The target is an HTH hxlR-type domain-containing protein.

Target sequence: MDCQEPCPRYERAMGILGKKWTCIMLRCLMEQPRRFSDISSYVSGLSDRLLSQRLQELEEAGIVERQVYAQRPVVVEYSLTEKGQALRQVVSAIQVWADDWESMDVSPLTAQAATA

Starting nanobody sequence: EVKLVESGGGLVQPGGSLRLSCAASGRISSIIVTGWYRQTPGKQRDLVAGITNTGRIEYGDSVKGRFTISRDNTKNTVYLQMNSLKPEDTAVYYCAAYKLKGYSDVITEYWGQGTQVTVSS

Folding the sequences together gives this model.
């Protein structure tokens, strides 16, 4: 479809995917279902409060689902729905573009200055 | 707070049947698992059967095919139908409910007082 005017579907998608941490969280979940603490550890700098908010938003959008296992102890995991798995191509395209166009800081002096 | 009341235990012959009930009351809206666990003296509580808020059902290996868990949401009650009972099923059976705080790893456990099931012989 040729969108020469505002596209409400695209705008709704960007309202979800354009939030900080969202695509990084999706990348984490693409590999396997994850516990809350696993996601928290993978996405450094993401607070638990914000992680909870993002998971709620993604579940409400039908992208993430909560899976509960009645074990002892009870296990709760987050995984991508079919709709969420369809975003794999989007997440992968971001990575490809980043690999091609975003420089890694390969200078040890720049890295040392940031920590000094 | 969640309150759980078990009923239906008792003494039964091997091969017999019992039906346990667990009625939940209080703030039950965030319960993610309700289930049955059993304990023999000196041992930990083992999963017998659990049902999740989405309807997923899990059974302990030793009861598969003999026990059936079901839920009546209008009565907030979970049932355990126990068929083909064996002496090894003798235990105190506890109803448990698990609440999850939002989107987190924080789980609160609620337990009933337990009901004795004794399979004679």
């Amino acid at each position: 479809m040729d969108c020469q005017e505002p596209c409400p579907r695209y705008e709704r998608a960007m309202g979800i995917l354009g939030k900080k941490w969202t695509c990084i969280m999706l990348r984490c979940l693409m590999e396997q279902p994850r516990r809350f603490s696993d996601i928290s550890s993978y996405v450094s700098g993401l607070s638990d409060r914000l992680l909870s908010q993002r998971l709620q938003e993604l579940e409400e959008a039908g992208i993430v689902e909560r899976q509960v296992y009645a074990q002892r102890p009870v296990v709760v995991e987050y995984s991508l729905t079919e709709k969420g798995q369809a975003l794999r191509q989007v997440v992968s395209a971001i990575q490809v573009w980043a690999d091609d166009w975003e420089s890694m800081d390969v200078s040890p002096l720049t890295a040392q200055a940031a920590t000094a | 707070e969640v309150k759980l009341v078990e009923s239906g235990g008792g003494l039964v012959q091997p091969g017999g049947s019992l039906r346990l009930s667990c009625a939940a009351s209080g703030r039950i809206s965030s319960i993610i698992v309700t289930g049955w666990y059993r304990q023999t003296p000196g041992k930990q509580r083992d999963l017998v059967a659990g049902i999740t808020n989405t309807g997923r059902i899990e059974y302990g290996d030793s009861v598969k095919g003999r026990f059936t868990i079901s839920r009546d949401n209008t009565k907030n009650t979970v049932y355990l139908q126990m068929n083909s009972l064996k002496p090894e099923d003798t235990a105190v059976y506890y109803c448990a409910a698990y609440k999850l705080k939002g989107y987190s790893d924080v789980i609160t456990e609620y337990w009933g007082q337990g009901t004795q099931v004794t399979v004679s012989s």

None of these binders was made or tested; all structures and binding effects are predictions.

## Y103V

The CDR3 mutation Y103V (numbered sequentially along the chain) came out behind the starting design in the prediction. Tyrosine had rested against target S52, L55, Q56, E59, R66 and Y78, hydrogen bonding to E59 and, through its backbone, to S52. With valine, which is probably too short to span this site, the binder could not be placed reliably. The starting design remained the reference.

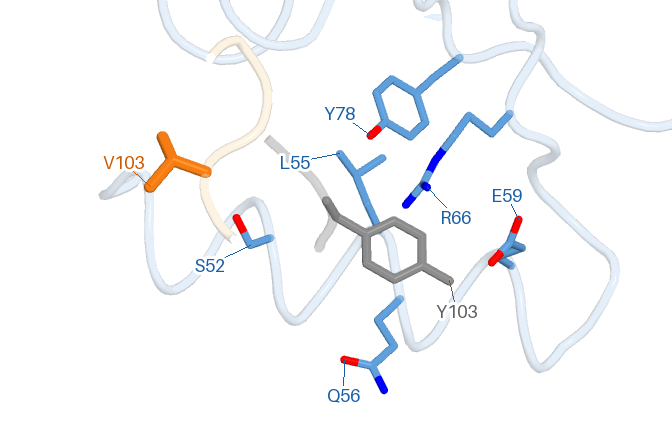
Y103V laid onto the earlier pose, with the old side chain gray, the new one orange and target S52, L55, Q56, E59, R66 and Y78 blue. Here and below, any dashes link polar atoms that lie close in one sampled model; some don't hold up in repeat predictions, and the text doesn't count them.

## I32W

In CDR1, I32W had a neutral predicted effect and was not kept. Tryptophan preserved the contact with target V68 and also reached R66, while binder Y37 and L47 gained contacts with target A70. However, binder V33 shifted from target V74 to V68, and binder T52 lost V68, so gains and losses may have cancelled.

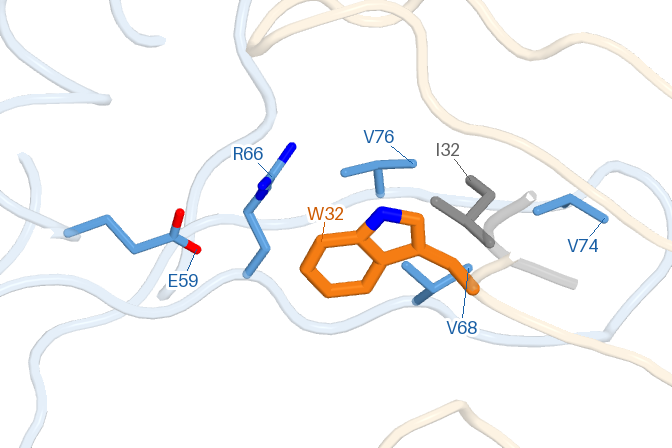
I32W beside target E59, R66, V68, V74 and V76.

## N53Y and I107V

Pairing N53Y in CDR2 with I107V in CDR3 left the prediction level and the reference unchanged. Tyrosine settled against target V68, which asparagine had only grazed. The shorter valine gave up target V74, and binder Y103 lost target R66. Added packing in one loop may have offset losses in the other.

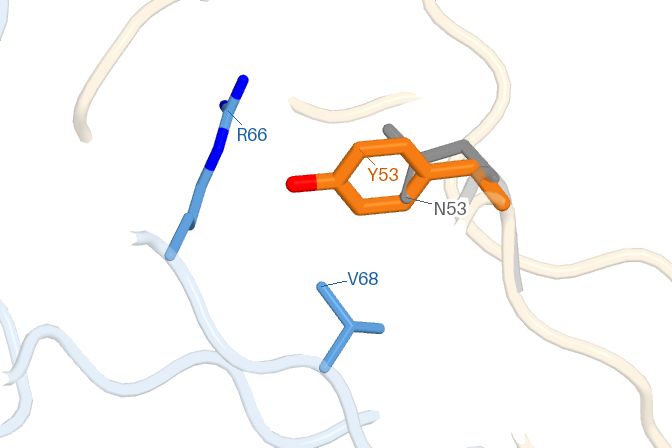
N53Y with target R66 and V68.

## I32W and G102W

A variant carrying I32W in CDR1 and G102W in CDR3 came out behind in the prediction. Binder I32 had touched target V68, and the G102 backbone had hydrogen bonded to target R66; the variant had no dependable binding pose. Since I32W alone was neutral, G102W was the likelier cause, perhaps because the loop needed glycine's small size or flexibility.

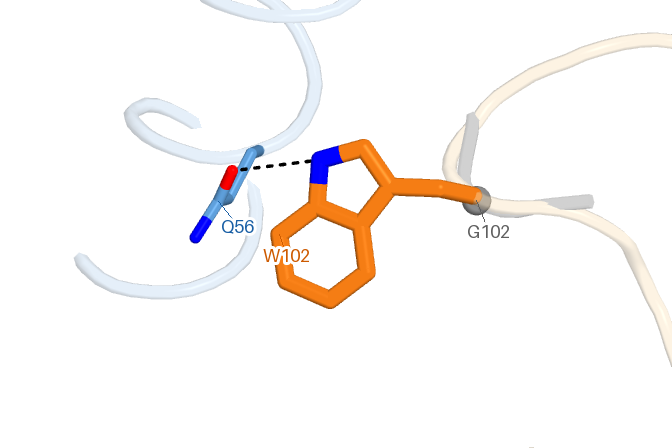
G102W near target Q56.

## R56N and E58N

Together, the CDR2 mutations R56N and E58N made little predicted difference and were set aside. Both positions lost contact with target Y69, but N58 still lay against target A70 and hydrogen bonded to its backbone. This suggested that the packing against Y69 was dispensable.

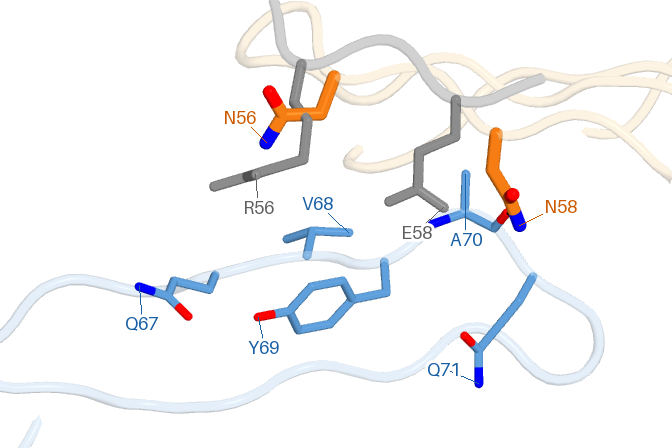
R56N and E58N along target Q67 to Q71.

## Y103H

The predicted effect of Y103H in CDR3 was positive, and this variant became the reference. Histidine retained tyrosine's hydrogen bonds to target S52 and E59 and its packing against S52, L55, Q56 and Y78. It stopped packing against E59 and R66, but reached F36 and formed hydrogen bonds to Q56 and Y78. A compact ring that can both donate and accept hydrogen bonds appeared to suit this partly polar site.

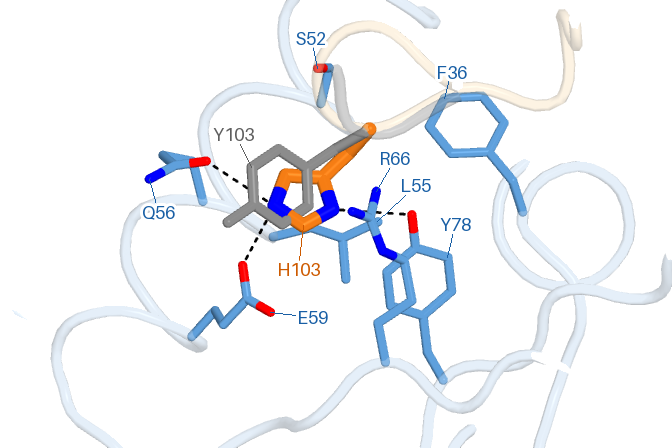
Y103H among target F36, S52, L55, Q56, E59, R66 and Y78.

## I32V and G102R

Combining I32V in CDR1 with G102R in CDR3 had a strongly negative predicted effect. No reliable pose remained to show whether their respective contacts with target V68 and R66 survived. Arginine could have crowded the loop or repelled R66, but its effect was not separated from that of shortening I32.

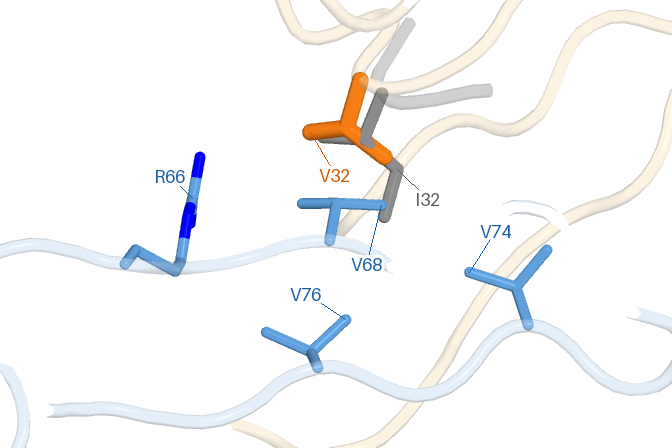
I32V beside target R66, V68, V74 and V76.

## S104T

S104T in CDR3 came out behind the reference in the prediction. Serine had only brushed target F36 and Y78, and threonine was similarly peripheral, also grazing S52. Neighbouring binder H103, however, lost its hydrogen bonds to target Q56 and Y78. The branched side chain may have nudged the histidine out of alignment.

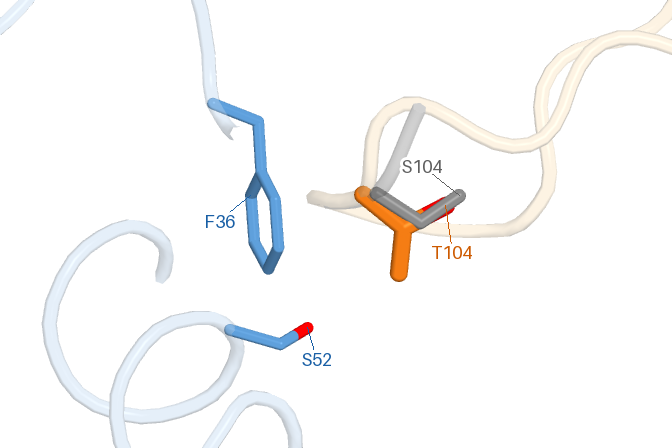
S104T near target F36 and S52.

## T52Y and L100Y

With T52Y in CDR2 and L100Y in CDR3, the design fell far behind in the prediction. Threonine had contacted target V68 and leucine target V76, whereas the variant's placement was uncertain. The aromatic rings may have been too bulky against these strands, though neither was tried alone.

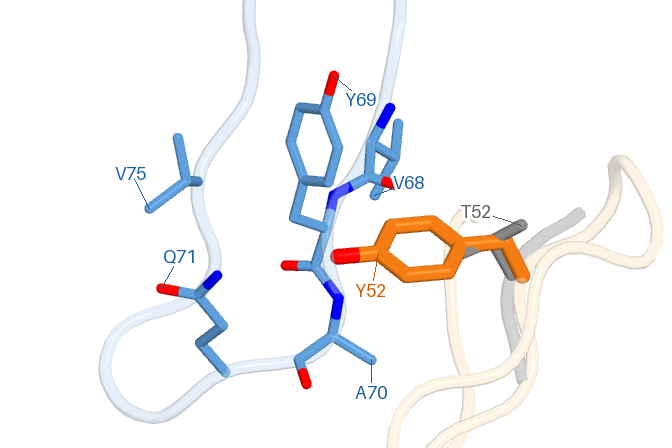
T52Y laid onto the earlier pose, with target V68, Y69, A70, Q71 and V75.

## R56H and H103S

The predicted effect of R56H in CDR2 plus H103S in CDR3 was strongly negative. Binder R56 had touched target Y69, and H103 had nestled among target F36, S52, L55, Q56 and Y78; the variant gave no trustworthy pose. Because replacing R56 had been tolerated earlier, loss of the histidine ring was the more plausible cause.

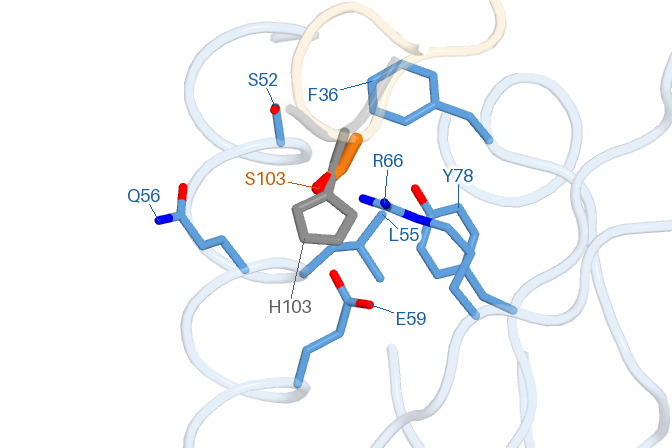
H103S among target F36, S52, L55, Q56 and Y78.

## V33L

V33L in CDR1 came out far ahead in the prediction and joined Y103H in the reference. Leucine kept valine's contacts with target A70 and V74 and extended to V68, while binder framework residue Y37 gained a hydrogen bond to the target A70 backbone. The longer aliphatic side chain probably filled this hydrophobic patch more completely.

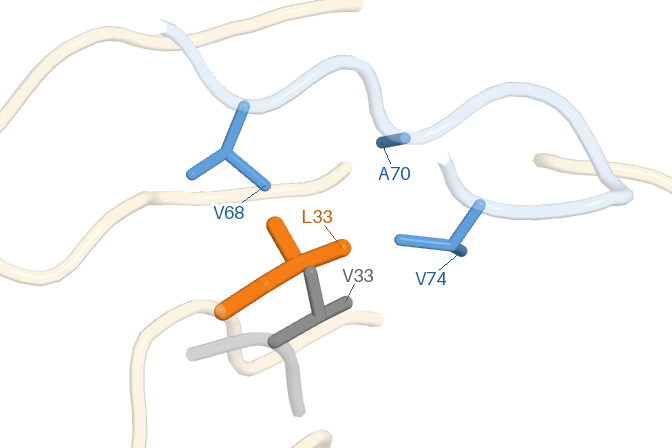
V33L with target V68, A70 and V74.

## T52W and H103W

Introducing T52W in CDR2 and H103W in CDR3 put the variant far behind in the prediction. Threonine had lain against target V68, and histidine had hydrogen bonded to target Q56 and Y78. No convincing pose emerged with the tryptophans. Either could have been too large, and W103 could not have reproduced all of histidine's hydrogen bonding chemistry.

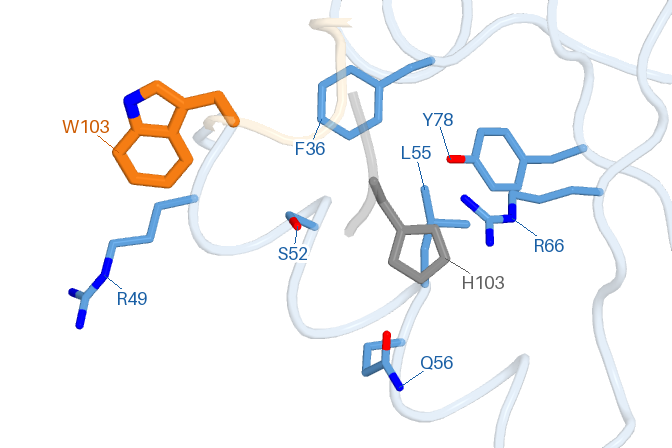
H103W laid onto the earlier pose, with target F36, R49, S52, L55, Q56, R66 and Y78.

## G50R

G50R in CDR2 had a large negative predicted effect. Glycine had made only glancing contact with target A70, yet arginine left the complex without a well-defined pose. There was probably little room for a long, charged side chain so close to this target loop.

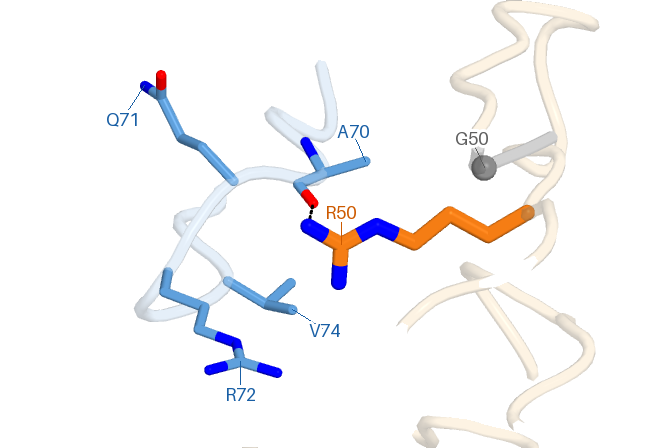
G50R beside target A70, Q71, R72 and V74.

## Y98K

The prediction placed the CDR3 mutation Y98K far behind the reference. Tyrosine had leaned on target V74 and hydrogen bonded to R72; with lysine, the binder could not be positioned with confidence. Losing the ring, bringing a positive charge near target R72, or both could explain the result.

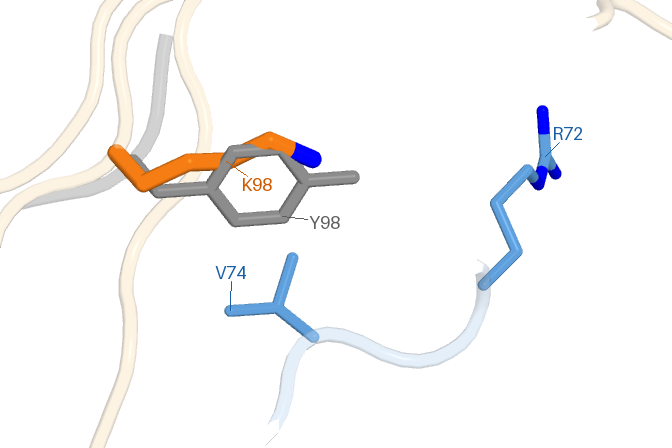
Y98K with target R72 and V74.

## L33A

For L33A in CDR1, the predicted effect was strongly negative. Where leucine had covered target V68, A70 and V74, alanine scarcely reached V68. Binder Y37 and E58 also lost their hydrogen bonds to the target A70 backbone, and binder L47 lost target Q71. Leucine thus seemed to support the surrounding contacts as well as its own.

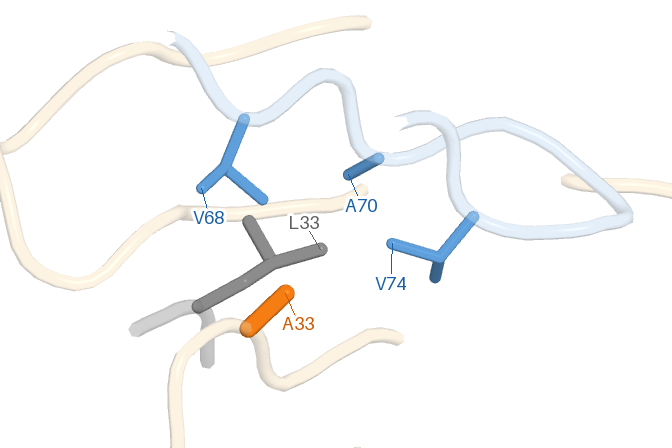
L33A facing target V68, A70 and V74.

## E58D

E58D in CDR2 came out behind in the prediction. Like glutamate, aspartate touched target A70 and hydrogen bonded to its backbone. The only loss was between binder L47 and target Q71, so the contacts did not clearly explain the outcome.

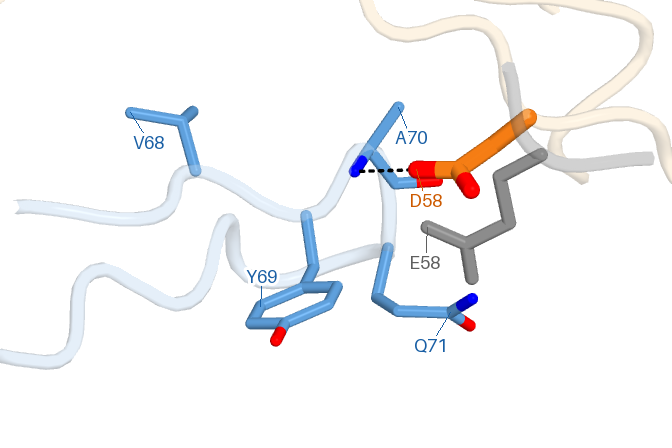
E58D along target V68 to Q71.

## Y98F and L100P

The CDR3 pair Y98F and L100P had a positive predicted effect, and both entered the reference. Phenylalanine stayed against target V74 but lost the hydrogen bond to R72, while proline left target V76 and only skimmed R66. Elsewhere, binder D105 gained packing against target S37, and binder I107 against target V76. Proline may have stiffened the loop in a useful shape, but neither mutation could be credited separately.

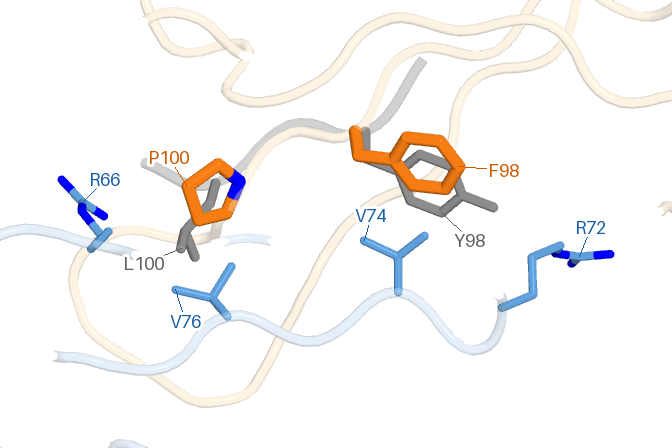
Y98F and L100P with target R66, R72, V74 and V76.

## L33Y

L33Y in CDR1 landed far behind in the prediction. Tyrosine kept target V68 and A70 but lost V74. Binder T52 also parted from target V68, and binder E58 lost its packing and hydrogen bond with target A70. The large, rigid ring probably fitted poorly in a space that leucine filled and smaller residues underfilled.

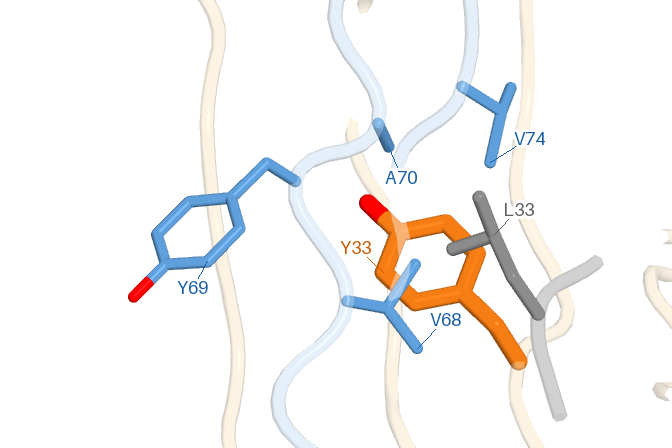
L33Y beside target V68, Y69, A70 and V74.

## R56N and E58R

R56N with E58R in CDR2 came out about even in the prediction, leaving the reference in place. Position 56 lost its hydrogen bond to the target V68 backbone, and position 58 lost its bond to the A70 backbone while still touching that residue. Neither these bonds nor a negative charge at 58 appeared essential in this pairing.

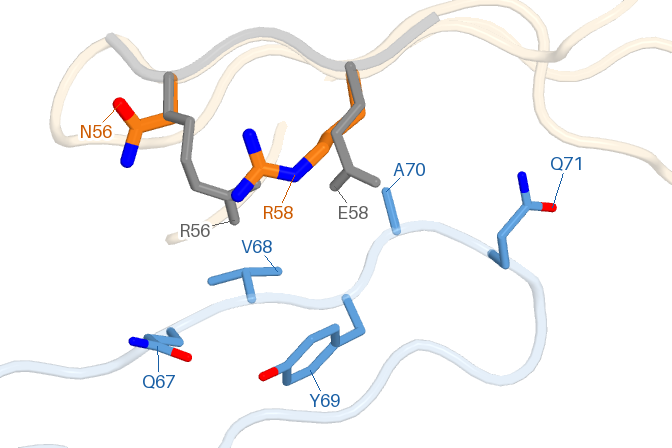
R56N and E58R along target Q67 to Q71.

## The resulting design

The best design carried V33L, Y98F, L100P and Y103H, and came out far ahead of the start in the prediction, with a confidently modelled interface.

Final sequence: EVKLVESGGGLVQPGGSLRLSCAASGRISSIILTGWYRQTPGKQRDLVAGITNTGRIEYGDSVKGRFTISRDNTKNTVYLQMNSLKPEDTAVYYCAAFKPKGHSDVITEYWGQGTQVTVSS

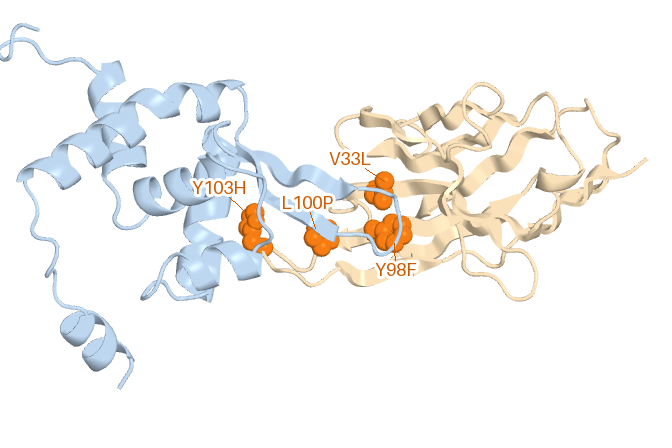
The final complex, with the target pale blue, the binder pale orange and the side chains changed from the start as orange spheres.

## What the predictions favored

The clearest preferences were at binder positions 33 and 103. Position 33 favored a medium-sized aliphatic side chain against target V68, A70 and V74, with leucine far ahead of valine, alanine and tyrosine. Position 103 favored histidine, whose ring packed among target F36, S52 and L55 and hydrogen bonded to Q56 and Y78. Tyrosine was workable there, while variants containing valine, serine or tryptophan fell behind.

Elsewhere in CDR3, the predictions favored an aromatic ring at 98 against target V74, best as phenylalanine paired with P100. In the final model, binder I107 covered target V74 to V76, and binder D105 hydrogen bonded to target F36 and S37. Target R72 lay against binder framework residues Y37 and W111 and formed a salt bridge with binder E109.

The predictions argued for keeping binder G50, G102 and S104, and against lysine at 98. Large aromatics at 52 also looked risky, although they appeared only alongside other mutations. Binder positions 56 and 58 were more forgiving, but aspartate at 58 was unfavorable. Overall, the predictions favored closely fitted side chains over the addition of large rings or long, positively charged residues.